Reading the interface of a minibinder for a SiaC family protein

Our starting design is a 67-residue minibinder with a short strand and three helices, set against a SiaC family regulatory phosphoprotein domain-containing protein from Cytophagales. The structures are computed, and every binding verdict comes from assessing their interfaces, with nothing measured.

Target sequence: MKNIIITRSQNSPRICLEPETGQISIIGRSTTCYTKGVYEPVISQISTQFKNLSSIELNLSLVHLNTSSRRWICEIFGLLKEFQRKGSVIKVVWNYESDDIDMLEAGEDYEMIHELDFEYNAIHEDEFYKMLVAV

Starting binder: SETVELGTPEELMKELKKLGFDKIPSSLRRFRAVVKAVKGKESYPELKEAFEEFMGEVRKFLMEQLQ

Structure prediction before any mutation:
Amino acid sequence: MKNIIITRSQNSPRICLEPETGQISIIGRSTTCYTKGVYEPVISQISTQFKNLSSIELNLSLVHLNTSSRRWICEIFGLLKEFQRKGSVIKVVWNYESDDIDMLEAGEDYEMIHELDFEYNAIHEDEFYKMLVAV
Amino acid sequence: SETVELGTPEELMKELKKLGFDKIPSSLRRFRAVVKAVKGKESYPELKEAFEEFMGEVRKFLMEQLQ
Repeated sequence: MKNIIITRSQNSPRICLEPETGQISIIGRSTTCYTKGVYEPVISQISTQFKNLSSIELNLSLVHLNTSSRRWICEIFGLLKEFQRKGSVIKVVWNYESDDIDMLEAGEDYEMIHELDFEYNAIHEDEFYKMLVAV
Repeated sequence: SETVELGTPEELMKELKKLGFDKIPSSLRRFRAVVKAVKGKESYPELKEAFEEFMGEVRKFLMEQLQ
């Protein structure tokens, strides 16, 4: 199995898929108008390579999600919920800037909609910025 | 495990070259020519939209080959 990286751009996040460890990470800003080319391949890959794993961890560190990105993220959670129903242990780690109320509320909305196990990490803005520039 | 980067047009072209032209679906064979044609024109919205969708199709194909 191979790890897949979709490189970040100014308006799209870094996405890393690690099937051998069950790890998925999405880091950065998702404000592009052209979300299908970023997210549809990711959803397809998750659907095929992660469907039989015993555990999956989705780690999100986002500073902004436009409307279309929010819909694609919702699709990712829906797919993970299907895996949970089939017996996979799903953990979501939602990292947000400590003063970003909107992003915290977005995470809480996703948790309520999909009923997955969310862990929330409020991260000071200086440390969040360092994480974003490291990718 | 090996890591494959599929974010940029150059990364996509690199992975397509490894497969050989004959193993690439006809609908995707024009990708290199399209990349050359759009270079420097990426700011035009309709062109960028179509190109980003084409990149998405290439990503999906390559991910299927890497399984």

The binder's strand region pairs backbone to backbone with the target's Asn3 and Ile5. Its third helix runs from the target's Tyr34 past Pro41 to Gln49. Each variant mutates the incumbent, the best binder so far, and is compared with it.

The binder's Glu52 rests on the target's Tyr34, and its Met63 on the target's Ile6, Pro41 and Gln45. With E52D+M63L, is binding tightened or loosened?

Prediction: Loosened, and greatly. No reliable complex emerges. Both replacements have less reach, which may leave gaps, though either could be responsible.

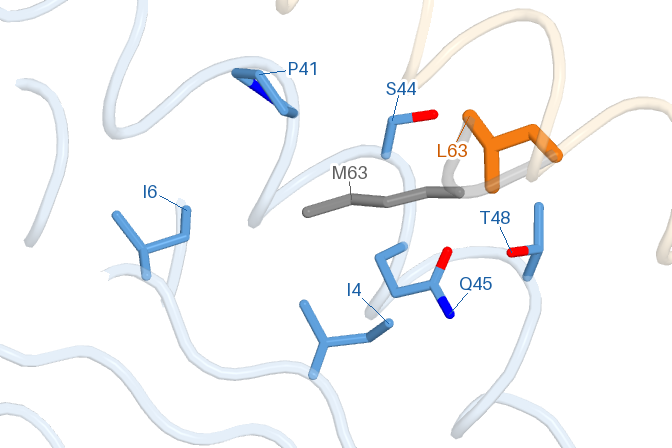
M63L overlaid on the earlier pose near target Ile6, Pro41 and Gln45, with the old side chain gray, the new orange and target residues blue. Here and below, any dashes link polar atoms that lie close in one sampled model; only those that persist from model to model count as bonds in the text.

The binder's Ser1 hydrogen-bonds to the target's Glu20, and its Lys48 lies against the target's Tyr34. Does it bind better with S1N+K48V?

Prediction: No, much worse. The binder's placement becomes uncertain. Valine is short and poorly suited to helices, so it may forfeit the ring contact, but Asn1 cannot be excused.

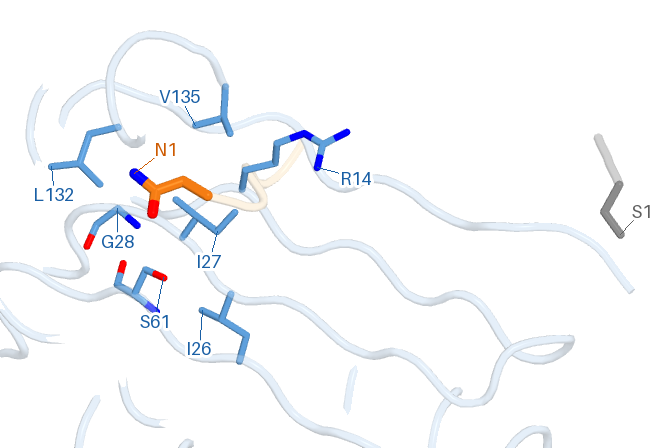
S1N overlaid on the earlier pose, with target Arg14, Ile26 and Ile27.

The binder's Lys39 has no steady target contact, while its Lys60 grazes the target's Pro41 and Ser44. What does K39E+K60M do to affinity?

Prediction: Raises it substantially, and both mutations carry forward. Met60 settles against the target's Glu40 and Pro41, and the binder's Glu5 gains contact with the target's Thr7. A flexible, nonpolar chain plausibly covers the proline ring better than lysine does. Glu39 remains off the interface, but could contribute indirectly.

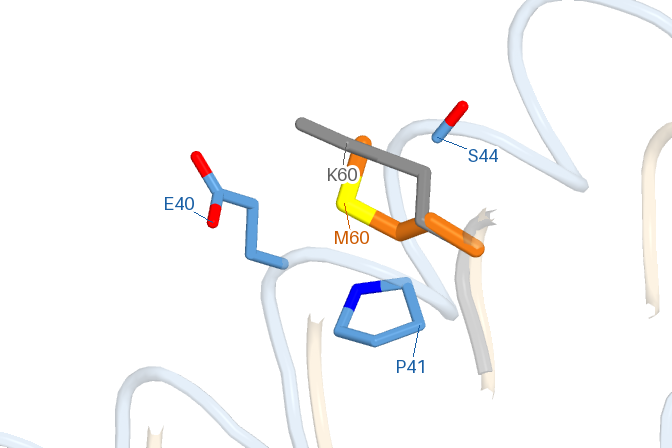
K60M beside target Glu40, Pro41 and Ser44.

The binder's Leu6 packs against the target's Ile4 and shares a backbone hydrogen bond with target Ile5. Its Met60 covers the target's Glu40 and Pro41. Up, down or flat: how does L6K+M60F affect binding?

Prediction: Sharply down. There is no trustworthy pose to inspect. Lysine would bring charge against a hydrophobic side chain, and a rigid phenyl ring might fit poorly where methionine can bend.

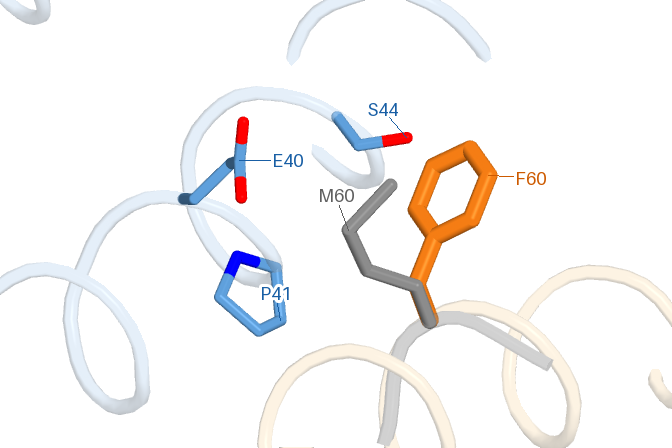
M60F overlaid on the earlier pose, with target Glu40, Pro41 and Ser44.

The binder's Glu5 touches the target's Thr7, and its Met63 meets the target's Pro41 and Gln45. How would E5P+M63Y change the interaction?

Prediction: It would weaken it severely. No convincing arrangement is found. Proline lacks a backbone NH and may distort the pairing strand, while tyrosine may crowd the helix contact.

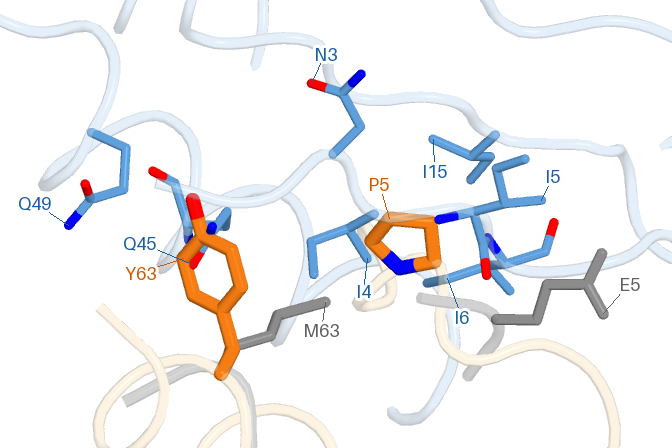
E5P+M63Y overlaid on the earlier pose, with target Ile4, Ile5, Ile6 and Gln45.

Return to the binder's Leu6, against target Ile4 and Ile5, and its Lys48, against target Tyr34. With L6E+K48R, is binding tightened or loosened?

Prediction: Much loosened, by the look of it. The complex is no longer well defined. Arginine preserves lysine's charge and long reach, so suspicion falls more on placing glutamate against isoleucine.

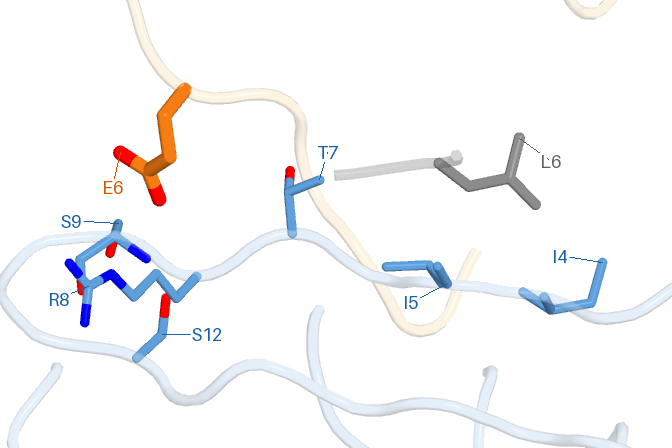
L6E overlaid on the earlier pose, with target Ile4, Ile5 and Thr7.

The binder's Glu53 only brushes the target's Lys36, while its Leu6 still sits on target Ile4. Is binding better with L6Q+E53M?

Prediction: No, far worse. Again the pose is unreliable. Positive, negative and neutral polar replacements for Leu6 have all fared badly, suggesting a need for hydrophobic bulk, although each came with another mutation.

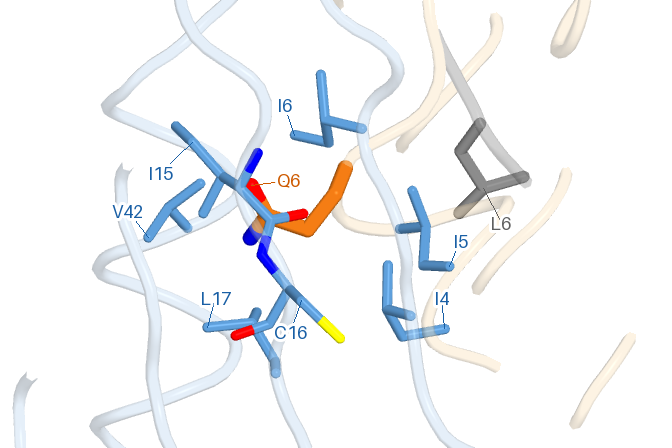
L6Q overlaid on the earlier pose, with target Ile4, Ile5 and Ile6.

The binder's Glu2 forms a salt bridge with the target's Lys2 and a backbone hydrogen bond with target Asn3. Its Glu5 touches target Thr7. What does E2L+E5A do to affinity?

Prediction: Lowers it greatly. The binder finds no dependable position. Leucine cannot make the salt bridge, and alanine offers little packing surface, so both may loosen the strand's hold.

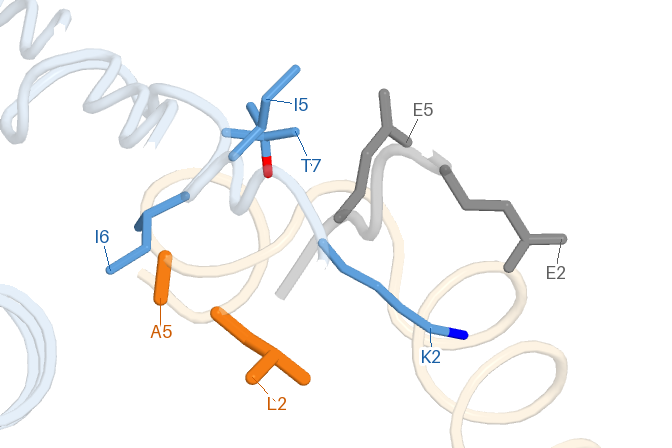
E2L+E5A overlaid on the earlier pose, with target Lys2, Ile5 and Thr7.

The binder's Glu5 lies against the target's Thr7, and its Glu49 against the target's Tyr34. Up, down or flat for E5R+E49I?

Prediction: Down. Arg5 packs against target Ile5 in place of Thr7, and Ile49 still touches Tyr34. Losing the threonine contact may matter, as may putting a beta-branched residue in a helix, but the contacts do not settle it.

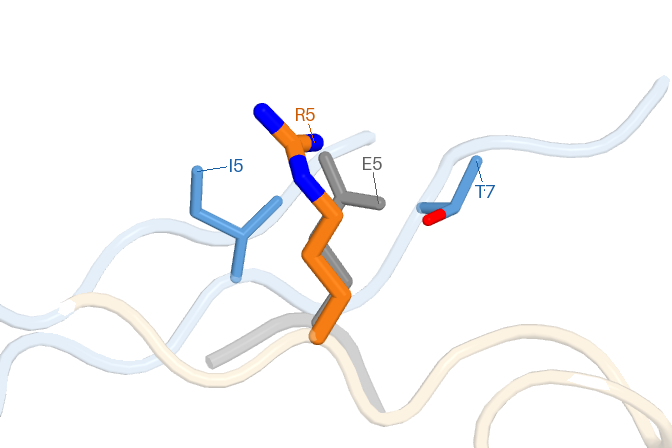
E5R beside target Ile5 and Thr7.

The binder's Glu57 sits near a like charge, the target's Glu40, while its Met63 rests on target Pro41 and Gln45. How would E57N+M63Y change the interaction?

Prediction: It would weaken it drastically. No credible pose remains to show any benefit from removing the repulsion. Tyr63 has now accompanied two large losses, making its bulk a likely culprit.

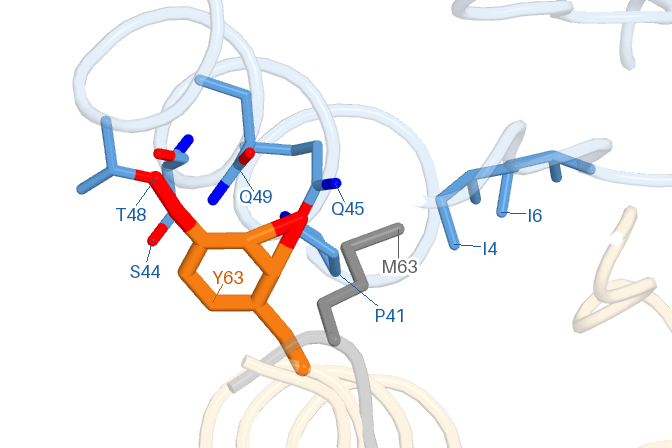
M63Y among target Ile4, Ile6, Pro41 and Gln45.

Besides Met63 on target Pro41 and Gln45, this helix offers Leu66 to the target's Lys2. With M63S+L66E, is binding tightened or loosened?

Prediction: Loosened considerably. The docking is uncertain. Glutamate could in principle pair with the lysine, but both mutations remove nonpolar surface that probably seats the helix end.

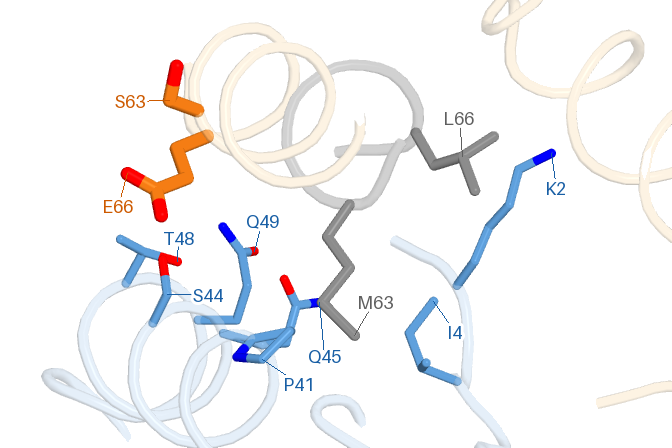
M63S+L66E overlaid on the earlier pose, with target Lys2, Pro41 and Gln45.

The binder's Glu2 pairs with target Lys2 and Asn3, and its Gly7 skims target Ile5, Ile6 and Thr7. Does it bind better with E2Q+G7Q?

Prediction: No, much worse. No secure pose results. Gln2 keeps glutamate's shape but loses its charge, again pointing to the salt bridge. Alternatively, the loop may need glycine's small size and backbone freedom.

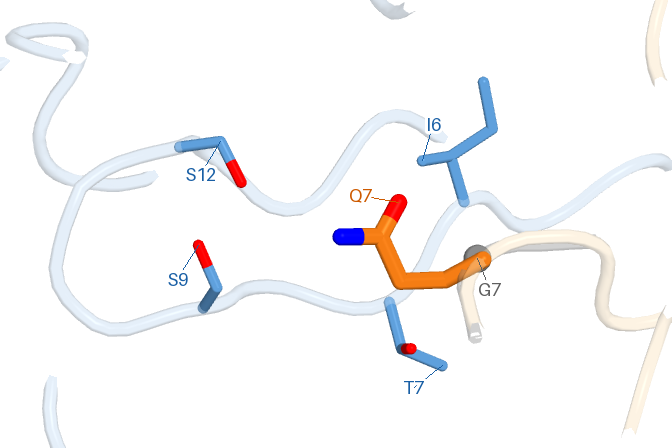
G7Q near target Ile6, Thr7, Ser9 and Ser12.

The binder's Val4 packs against target Lys2 and makes backbone hydrogen bonds with target Asn3 and Ile5. Its Glu49 touches target Tyr34. What does V4S+E49F do to affinity?

Prediction: Lowers it steeply. The complex cannot be placed with confidence. Serine favors strands less than valine does and may undermine the pairing, though the bulky Phe49 could also interfere.

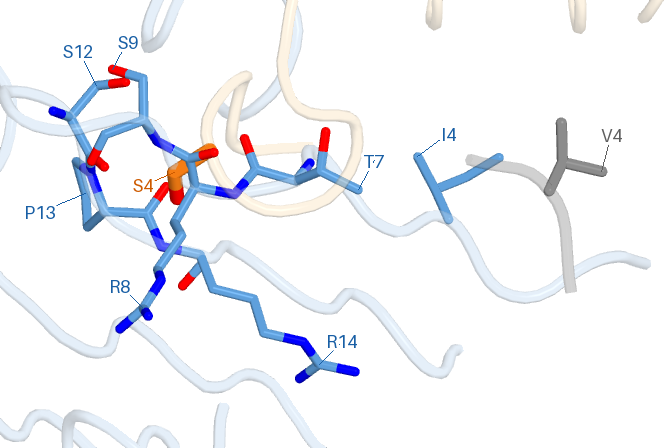
V4S overlaid on the earlier pose, with target Ile4, Thr7 and Arg8.

The binder's Arg32 has no lasting target contact, and its Glu49 lies against the target's Tyr34. Up, down or flat for R32D+E49K?

Prediction: Up, and both mutations join the incumbent. Lys49 keeps the tyrosine contact, while Asp32 stays off the interface. Lysine's long chain and positive tip may suit an aromatic ring, but the contacts alone do not explain the gain.

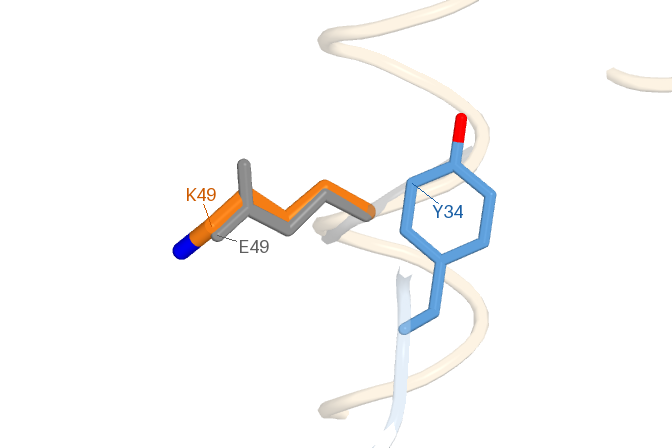
E49K beside target Tyr34.

Now the binder's Lys49 rests on the target's Tyr34, and its Met55 makes no regular target contact. How would K49E+M55K change the interaction?

Prediction: It would weaken it. Glu49 still touches the ring, Lys55 stays clear, and the binder's Met60 adds a contact with target Ser44. The loss fits a preference for lysine at position 49, although Lys55 might instead disturb the binder's own packing.

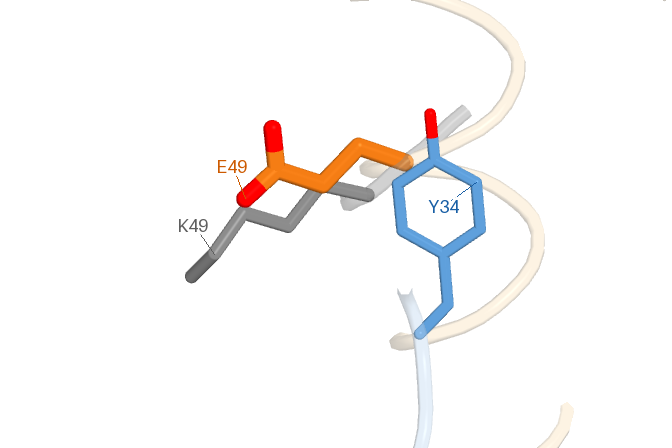
K49E beside target Tyr34.

The binder's Glu5 touches the target's Thr7, while its Lys23 has no steady partner on the target. With E5L+K23E, is binding tightened or loosened?

Prediction: Tightened, by the look of it, and both are kept. Leu5 packs against target Ile5 as well as Thr7, while Glu23 remains off the interface. Covering both residues with a nonpolar side chain, which none of the other residues here is seen to do, plausibly helps. Glu23's share is unknown.

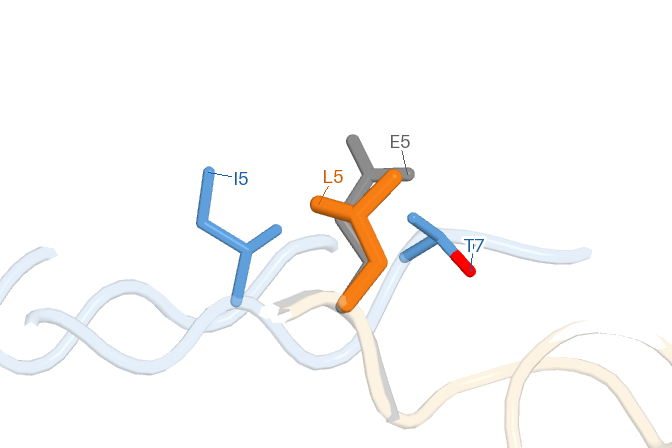
E5L beside target Ile5 and Thr7.

The binder's Val38 makes no consistent target contact, and its Pro45 now just grazes the target's Tyr34. Is binding better with V38A+P45A?

Prediction: No, far worse. Neither alanine holds a target contact. Elsewhere, the binder's Glu11 loses its packing against target Thr7, and its Leu66 leaves target Lys2. Such distant effects suggest a shift in the binder's fold or seating.

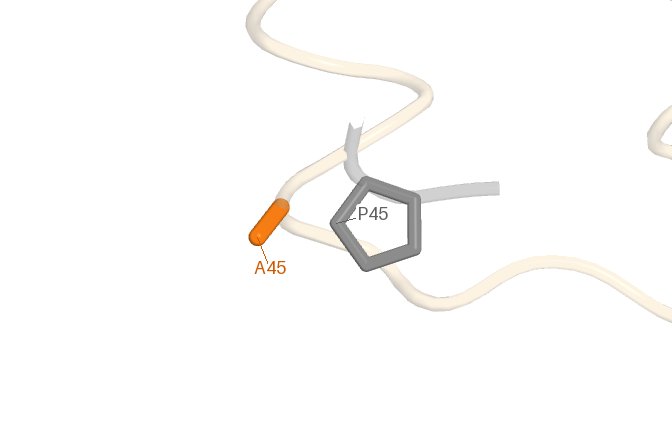
P45A with the old binder overlaid on the new pose, and no target residue close enough to draw.

Neither Lys17 nor Phe54 of the binder steadily touches the target. What does K17R+F54R do to affinity?

Prediction: Lowers it greatly. No believable complex forms, and direct contacts cannot explain why. K17R is conservative, so the likelier cause is a charge replacing a phenylalanine that may support the binder's core.

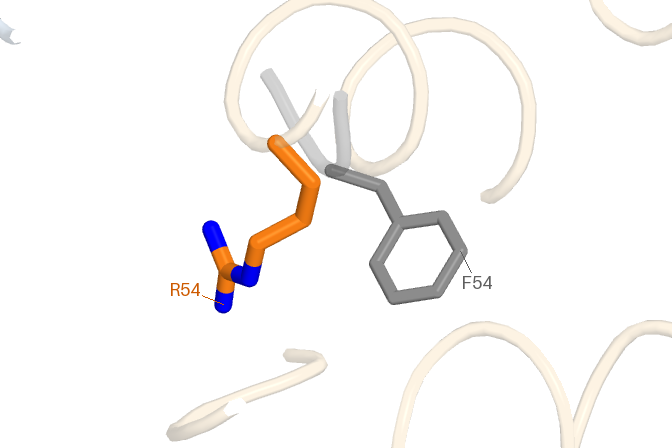
F54R overlaid on the earlier pose, with no target residue close enough to draw.

The best design overall carries E5L+K23E+R32D+K39E+E49K+K60M. It has a confidently modelled interface and is predicted to bind far better than the start.

Final binder: SETVLLGTPEELMKELKKLGFDEIPSSLRRFDAVVKAVEGKESYPELKKAFEEFMGEVRMFLMEQLQ

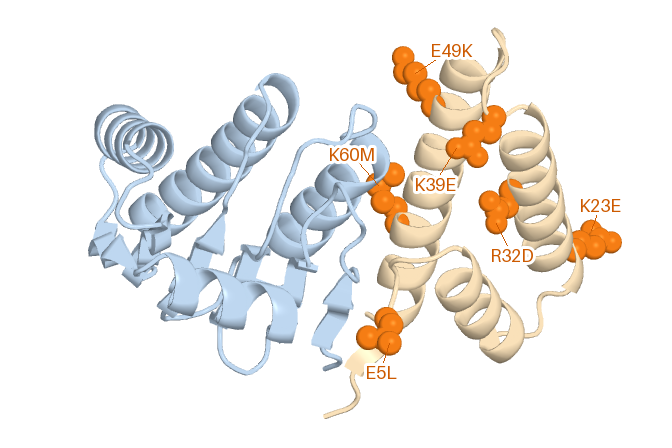
The final complex, with the target pale blue, the binder pale orange and side chains that differ from the start as orange spheres.

What does this target want? Because mutations came in pairs, individual preferences remain inferences. Along the target's first strand, the predictions favor intact backbone pairing, an acidic binder residue at position 2 for target Lys2, and hydrophobic side chains at 4, 5 and 6. Valine, leucine and leucine serve there, followed by Gly7, with the binder's Glu11 hydrogen-bonding to target Thr7.

Along the binder's third helix, they favor long side chains around target Tyr34, namely Lys48, Lys49 and Glu52, and flexible methionines at 60 and 63 around target Pro41. The binder's Arg59 hydrogen-bonds to the backbone of target Gly37, though it is never varied, and its Leu66 covers target Lys2.

The predictions discourage proline in the pairing strand, polar residues at 4 or 6, loss of the charge at 2, aromatic rings at 60 or 63, and shorter side chains at 63. They also favor keeping the binder's Val38, Pro45 and Phe54, which scarcely meet the target, if at all, but may hold its binding surfaces in place.